# Nanobody variants against the helicase loader DnaB

The target is the replicative DNA helicase loader DnaB from Bacillales, possibly a single domain: MLNLLNDPDFMQKCETVSPLDMVKYLTGGNIRGLEKIALGALANRKQLPPNVVNVLIVYFFSTFANKVYDRNDLARLYDYWASNHVYSFGKAQEMTAEDIEKVLAGLK

The starting binder is a nanobody of 124 residues: EVQLVESGGGLVQPGGSLTLSCAASGFTLSNNAMAWYRQAPGKKRELVAGILVSGYAAYMDSVKGRFTISRDNAKNSVYLQMNSLRAEDTAVYYCATYKGIVAITFSESDVALWGQGTLVTVSS

Predicted structure:
């Protein structure tokens, strides 16, 4: 069926907005301190392109928005994608096919 | 009681228009991704359109340009404007709420709550 990451208009948003604005967009503006902490952990990471970071954000917050989660899990996923050379939008889309909770369980 | 109630279905001629409404009671829609599904006789239920909390709308190719999904959080409601209706649009239309704020694929497995459905018949 329809995958938002294959929708041209949604892809363009991933290409053009900041990580914080992407989270605001996904949550309808509801940003908790937890989201700021999780995003802040990415501040010193420069390995992944900005559009890939936005795909990572969509992947993570599709499951965890408005839920309690480990503040370090977004950074763990970032580092996992970086270690797998996820440097393109297309590769990032492929990575989102994995069950995120299984991926995270394997990283702890 | 927590429920979704669809309304606005009916009999319409090809080329005609209908507006479907979906009202939530017992909970607030404003934090949920929403969708319309439909099920024609003898067929599996299929996605028609989905809408994120942000208002971003996505459509199946079969309805793009003819249908518009929208939400009004103040009225706790979701709508489906159906224009240029065709015989193949005949189905029971269901409103659905997803568990989360975002639905990447609008998968039926992520639906938390279904409405009872409203029948749309497109016939000469």
């Amino acid at each position: 069926m329809l995958n938002l990451l294959n929708d041209p208009d949604f892809m363009q948003k991933c290409e053009t907005v900041s990580p914080l604005d992407m989270v605001k967009y996904l949550t309808g503006g509801n940003i908790r301190g937890l989201e700021k902490i999780a995003l802040g952990a990415l501040a010193n990471r420069k390995q992944l392109p900005p559009n890939v970071v936005n795909v990572l954000i969509v992947y993570f917050f599709s499951t965890f928005a408005n839920k309690v989660y480990d503040r370090n899990d977004l950074a763990r996923l970032y580092d996992y994608w970086a270690s797998n050379h996820v440097y393109s939008f297309g590769k990032a889309q492929e990575m989102t096919a994995e069950d995120i909770e299984k991926v995270l369980a394997g990283l702890k | 009681e927590v429920q979704l109630v669809e309304s606005g279905g009916g009999l319409v001629q090809p080329g005609g228009s209908l507006t479907l409404s979906c009202a939530a009671s017992g909970f607030t829609l404003s934090n949920n991704a929403m969708a319309w599904y439909r099920q024609a006789p003898g067929k599996k239920r299929e996605l028609v359109a989905g809408i994120l909390v942000s208002g971003y709308a996505a459509y199946m190719d079969s309805v793009k340009g003819r249908f518009t999904i929208s939400r009004d959080n103040a009225k706790n409601s979701v709508y489906l404007q159906m224009n240029s209706l065709r015989a193949e649009d005949t189905a029971v239309y269901y409103c659905a709420t997803y568990k989360g704020i975002v639905a990447i694929t609008f998968s039926e497995s992520d639906v938390a709550l279904w409405g009872q459905g409203t029948l749309v018949t497109v016939s000469s």

The site combines the target's N-terminal segment with mostly helical stretches around its Phe10, Tyr25 and Ser62. The binder's CDR2 loop meets target Leu2, Leu4, Asp7, Asp9, Phe10 and Tyr25, while CDR3 reaches from target Leu4 and Leu5 to Thr27 and Ala65.

All structures and binding outcomes here are computed, and none has been measured. Each variant is built on and compared with the working design, the best so far. Numbering is sequential along each chain, and residues belong to the binder unless marked as the target's.

## CDR2 beside target Phe10 and Tyr25

Variant 1. Does S54R with Y59D reduce binding to the target?

Result: Yes, predicted binding falls sharply. Ser54 rests against target Tyr25, and the binder's Tyr59 only grazes target Leu2. The variant has no reliable pose, so neither new charge can be singled out.

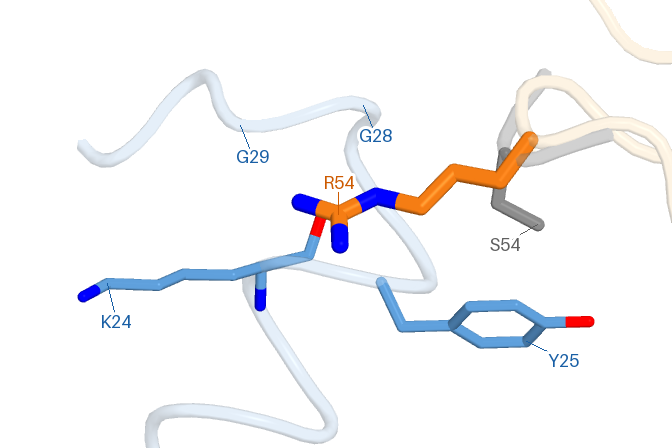
S54R, with the old side chain gray, the new one orange, and target Lys24, Tyr25 and Gly28 blue. Throughout, dashed lines are the polar contacts of just the one model drawn; the discussion ignores those that don't recur across predictions.

Variant 2. How would L52Y with Y56V change the binder's engagement with the target?

Result: It weakens predicted engagement. Leu52 touches target Leu4. Tyr56 lies against target Leu4, Asp9, Phe10 and Tyr25, hydrogen-bonding to Asp7 and the Phe10 backbone. A valine side chain cannot make those bonds, but with the pose uncertain, either replacement could be responsible.

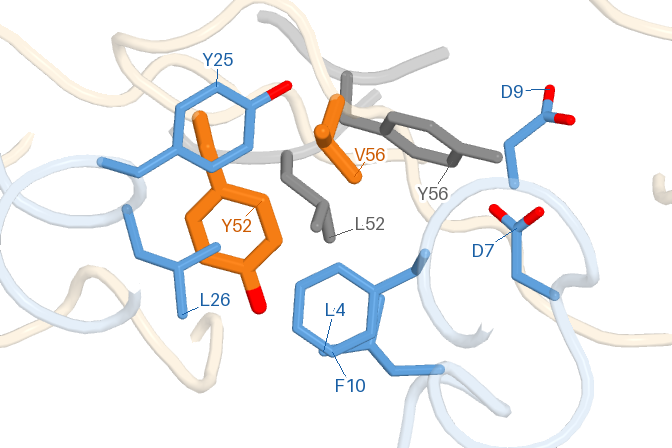
Y56V and L52Y beside target Leu4, Asp7, Phe10 and Tyr25.

Variant 3. What happens to binding when the binder carries Y56R?

Result: Binding is predicted to deteriorate greatly. No dependable pose shows what replaces the Tyr56 contacts. Although target Asp7 and Asp9 offer opposite charges, this spot may suit a ring better than long, flexible arginine.

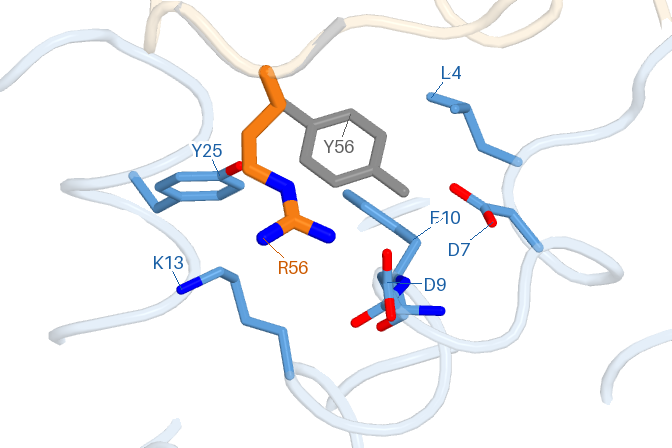
Y56R laid onto the earlier design's pose, near target Asp7, Asp9, Phe10 and Lys13.

Variant 4. Can I order Y56H without worrying about losing binding?

Result: Yes, binding is expected to improve. His56 keeps the hydrogen bond to target Asp7, adds one to Tyr25, and still touches Asp9, Phe10 and Tyr25. It gives up target Leu4 and the Phe10 backbone bond, and Ile104 loses target Ser62. A compact ring with two nitrogens may bridge these polar partners better. Y56H enters the working design.

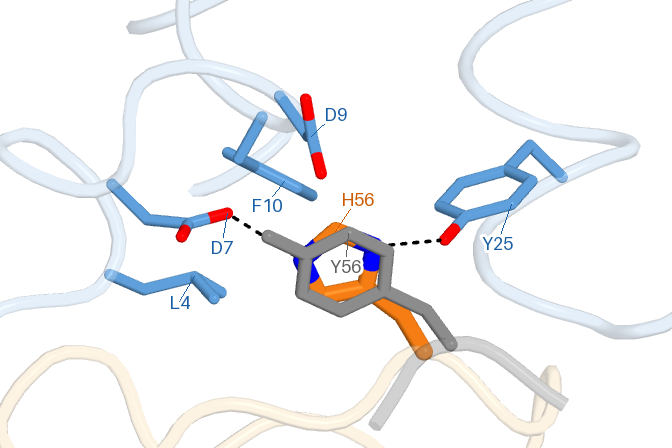
Y56H among target Asp7, Asp9, Phe10 and Tyr25.

## CDR3 and CDR2 around the target's N-terminal segment

Variant 5. Does I104V reduce binding?

Result: Yes, computed binding drops steeply. In CDR3, Ile104 pairs its backbone with that of target Leu4 and nestles against target Leu5 and Val58. Valine, one carbon smaller, may underfill this hydrophobic spot, though the variant cannot be placed with confidence.

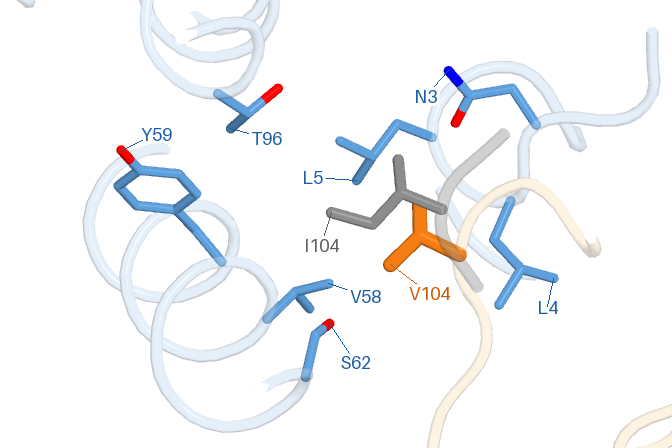
I104V near target Leu4, Leu5, Val58 and Ser62.

Variant 6. How would S54F with T105I change engagement?

Result: It greatly weakens modelled engagement. Ser54 lies on target Tyr25, while Thr105 skims target Met1, Leu2 and Asn3. Both replacements trade a hydroxyl for hydrophobic bulk, but no trustworthy pose explains the loss.

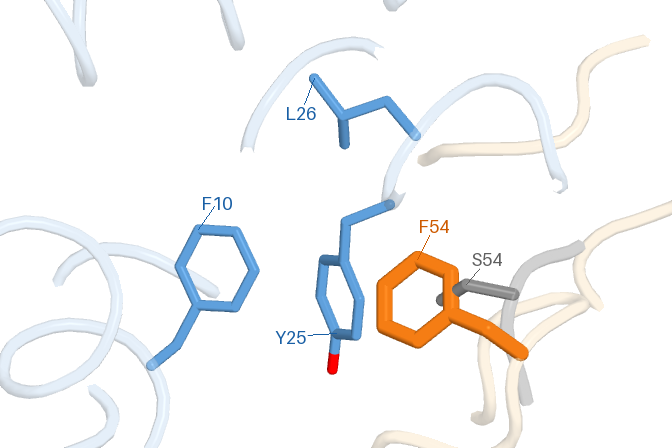
S54F beside target Phe10, Tyr25 and Leu26.

Variant 7. What happens to binding when the binder carries A58F?

Result: Predicted binding deteriorates severely. Ala58 in CDR2 touches target Leu2. A rigid phenyl ring may be too large here, although the new contacts remain unresolved.

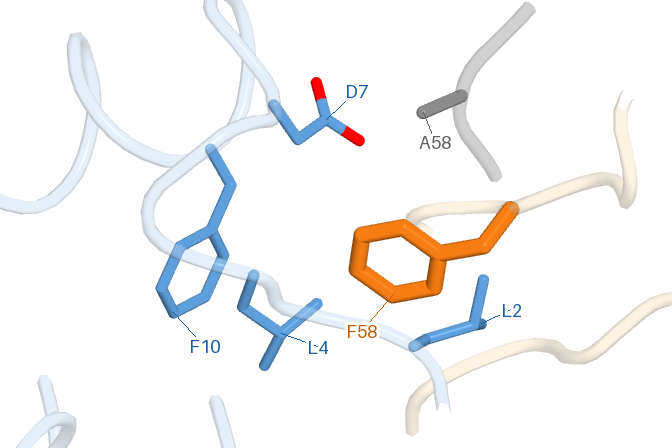
A58F near target Leu2, Leu4, Asp7 and Phe10.

Variant 8. Can I order H56I with G100R without losing binding?

Result: No, binding is expected to drop. Ile56 still touches target Phe10 and Tyr25 but lacks histidine's hydrogen bonds to Asp7 and Tyr25. In CDR3, Gly100 brushes target Ser62, and Arg100 merely brushes Ser62 and Thr63. The missing bonds are a plausible cause, though arginine may contribute.

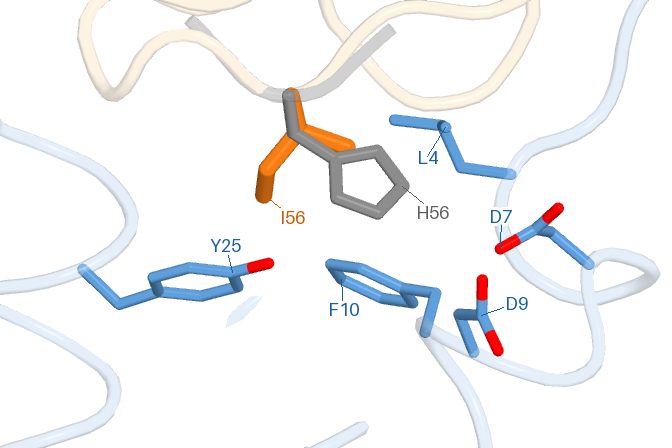
H56I among target Asp7, Phe10 and Tyr25.

Variant 9. Does S54N with A58L reduce binding?

Result: No, it increases predicted binding. Asn54 keeps serine's contact with target Tyr25 and adds a hydrogen bond to its backbone. Leu58 extends beyond target Leu2 to Leu4 and Asp7, while Phe106 loses contact with target Leu2. Both the polar bond and the broader packing may help, and the working design takes both replacements.

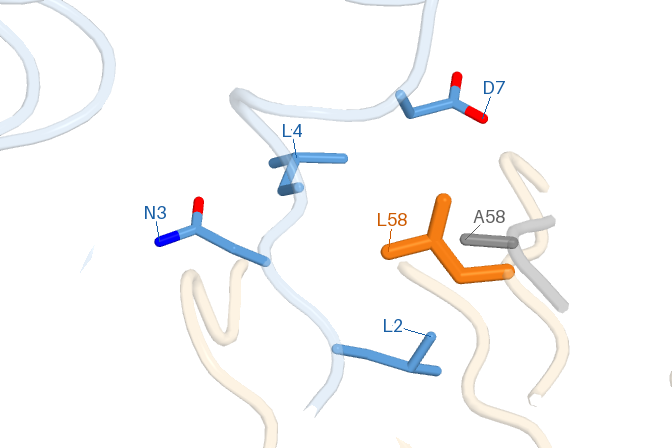
A58L beside target Leu2, Leu4 and Asp7.

## CDR3 near target Thr27 and Ala65

Variant 10. How would I101F with A112D change engagement?

Result: It leaves computed engagement about unchanged. Ile101 contacts target Leu26, Thr27 and Ala65, and Phe101 keeps the latter two. Position 112 makes no lasting contact before or after, while Lys99 comes near the like-charged target Lys67. A ring seems tolerated at 101, but the pair is not carried forward.

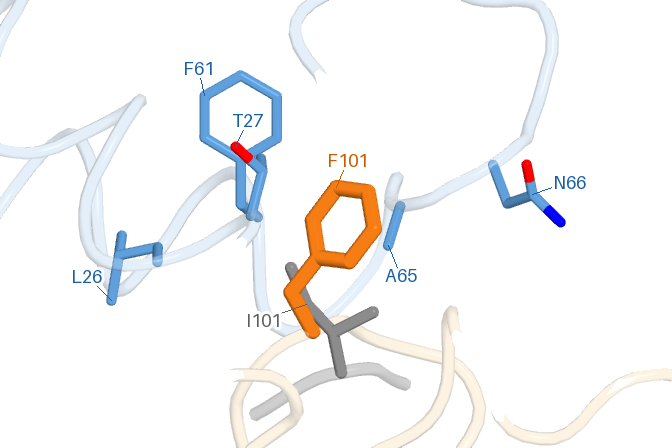
I101F near target Leu26, Thr27 and Ala65.

Variant 11. What happens to binding when the binder carries I101T?

Result: Binding is predicted to deteriorate. Thr101 hydrogen-bonds to the target's Leu26 backbone and keeps Ala65, but loses isoleucine's packing against Leu26 and Thr27. The bond apparently cannot compensate for the smaller nonpolar surface.

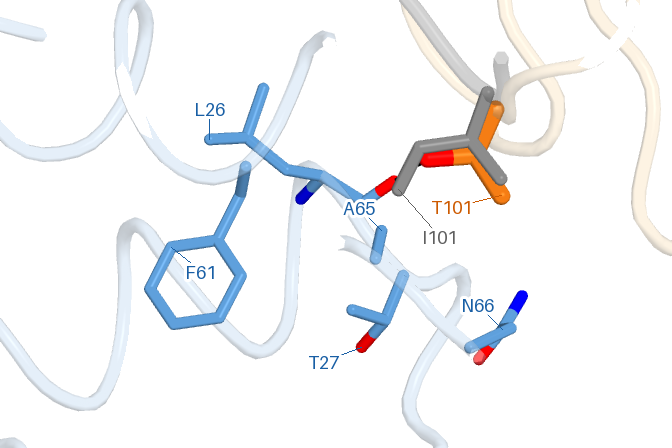
I101T beside target Leu26, Thr27 and Ala65.

Variant 12. Can I order L58A with G100E and expect to keep binding?

Result: No, modelled binding drops. Ala58 retains target Leu2 but loses Leu4 and Asp7. Glu100 settles against target Ser62 and Thr63, where glycine made little contact. Elsewhere, Phe106 regains target Leu2, and Asn31 in CDR1 loses a hydrogen bond to target Asn66. Reduced packing at 58 may matter, but its effect is not isolated.

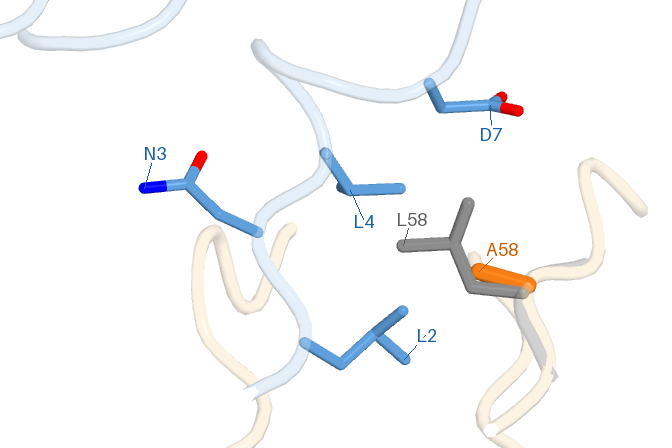
L58A near target Leu2, Leu4 and Asp7.

Variant 13. Does I101Y reduce binding?

Result: No, predicted binding increases. Tyr101 gives up target Leu26, keeps Thr27 and Ala65, and adds Phe61 and Asn66. Its backbone hydrogen-bonds to that of target Phe61, and its side chain to the target's Asn66 backbone. Asn31 now touches target Asn66 instead of bonding to it. Tyrosine may succeed by combining a broad ring with a hydroxyl, where phenylalanine and threonine each offer only one. I101Y joins the working design.

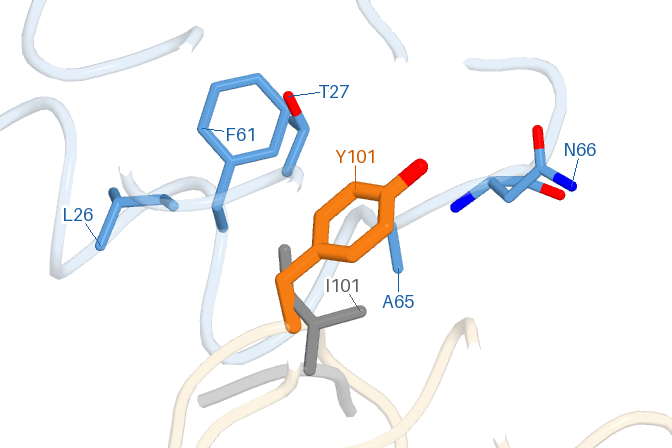
I101Y among target Thr27, Phe61, Ala65 and Asn66.

## Both loops around target Leu4 and Tyr25

Variant 14. How would A103F change engagement?

Result: It weakens predicted engagement greatly. Ala103 in CDR3 hardly meets target Leu4, and Phe103 only grazes Leu4 and Ser62. Tyr101 loses its packing and backbone bond with target Phe61, and Asn31 loses target Asn66, although His56 gains packing against target Tyr25. The ring may disturb the loop while adding little contact.

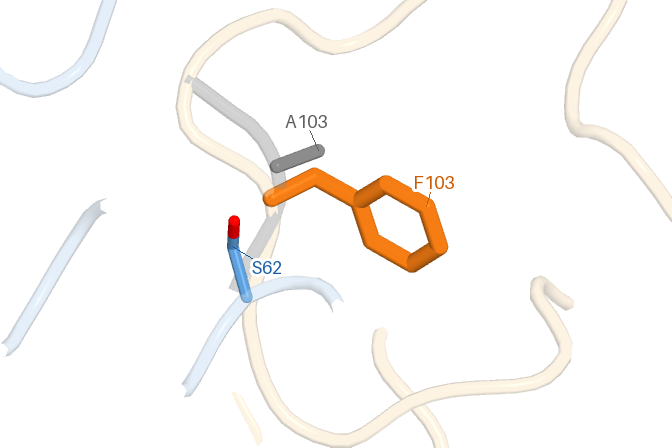
A103F beside target Ser62.

Variant 15. What happens to binding when the binder carries N54V?

Result: Computed binding deteriorates. Val54 still touches target Tyr25 but cannot form asparagine's bond to its backbone. The contacts of Asn31, His56 and Tyr101 shift as in variant 14. This lone replacement supports asparagine at 54, plausibly for its hydrogen bond.

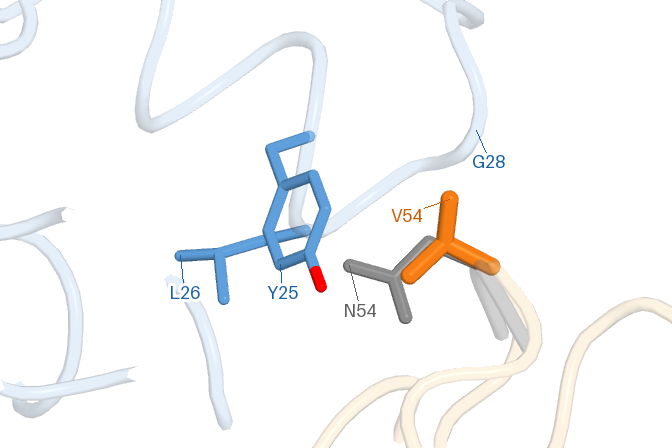
N54V near target Tyr25, Leu26 and Gly28.

Variant 16. Can I order L58V without worrying about binding?

Result: No, binding is expected to drop sharply. Valine keeps target Leu2 and Asp7 but misses Leu4. Met60 loses target Leu2, Asn31 loses target Asn66, and Tyr101 loses its bond to target Phe61, while His56 gains packing against target Asp9 and Tyr25. Shorter and branched nearer the backbone, valine seems to lack the necessary reach.

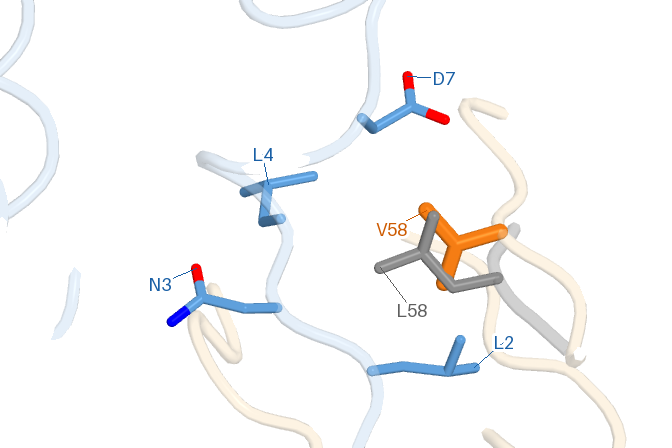
L58V beside target Leu2, Leu4 and Asp7.

Variant 17. Does L58P reduce binding?

Result: Yes, the predicted loss is large. Pro58 retains only target Leu2, Tyr101 loses its packing and bond with target Phe61, and Asn31 loses target Asn66. Proline lacks leucine's reach and may also distort the backbone.

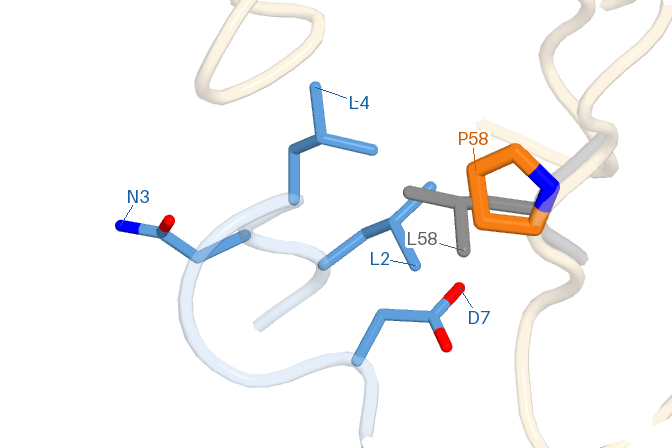
L58P near target Leu2, Leu4 and Asp7.

## The whole interface

The best design is variant 13, which carries S54N, Y56H, A58L and I101Y and is predicted to bind far better than the start.

Its sequence is: EVQLVESGGGLVQPGGSLTLSCAASGFTLSNNAMAWYRQAPGKKRELVAGILVNGHALYMDSVKGRFTISRDNAKNSVYLQMNSLRAEDTAVYYCATYKGYVAITFSESDVALWGQGTLVTVSS

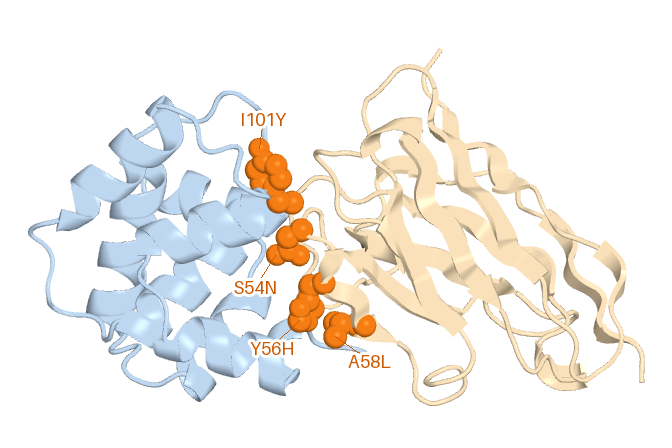
The final complex, with the target pale blue, the binder pale orange, and side chains that differ from the start as orange spheres.

In CDR2, the predictions favor compact hydrogen-bonding side chains: asparagine at 54 for the target's Tyr25 backbone, and histidine at 56 between target Asp7 and Tyr25. At 58 they favor leucine, which reaches target Leu2 and Leu4 without aromatic bulk. Leu47, Leu52 and Met60 complete that hydrophobic patch.

In CDR3, they favor tyrosine at 101 for both packing and hydrogen bonding near target Phe61 and Asn66. Val102 covers target Leu26, Val58 and Ser62, and isoleucine at 104 fits against target Leu5 while its backbone pairs with target Leu4.

The predictions argue against arginine at 56, valine at 54, 58 or 104, proline at 58, threonine at 101, and phenylalanine at 58 or 103. Fit appears to matter more than hydrophobicity alone, since even a slightly smaller side chain at 58 or 104 carries a large predicted cost.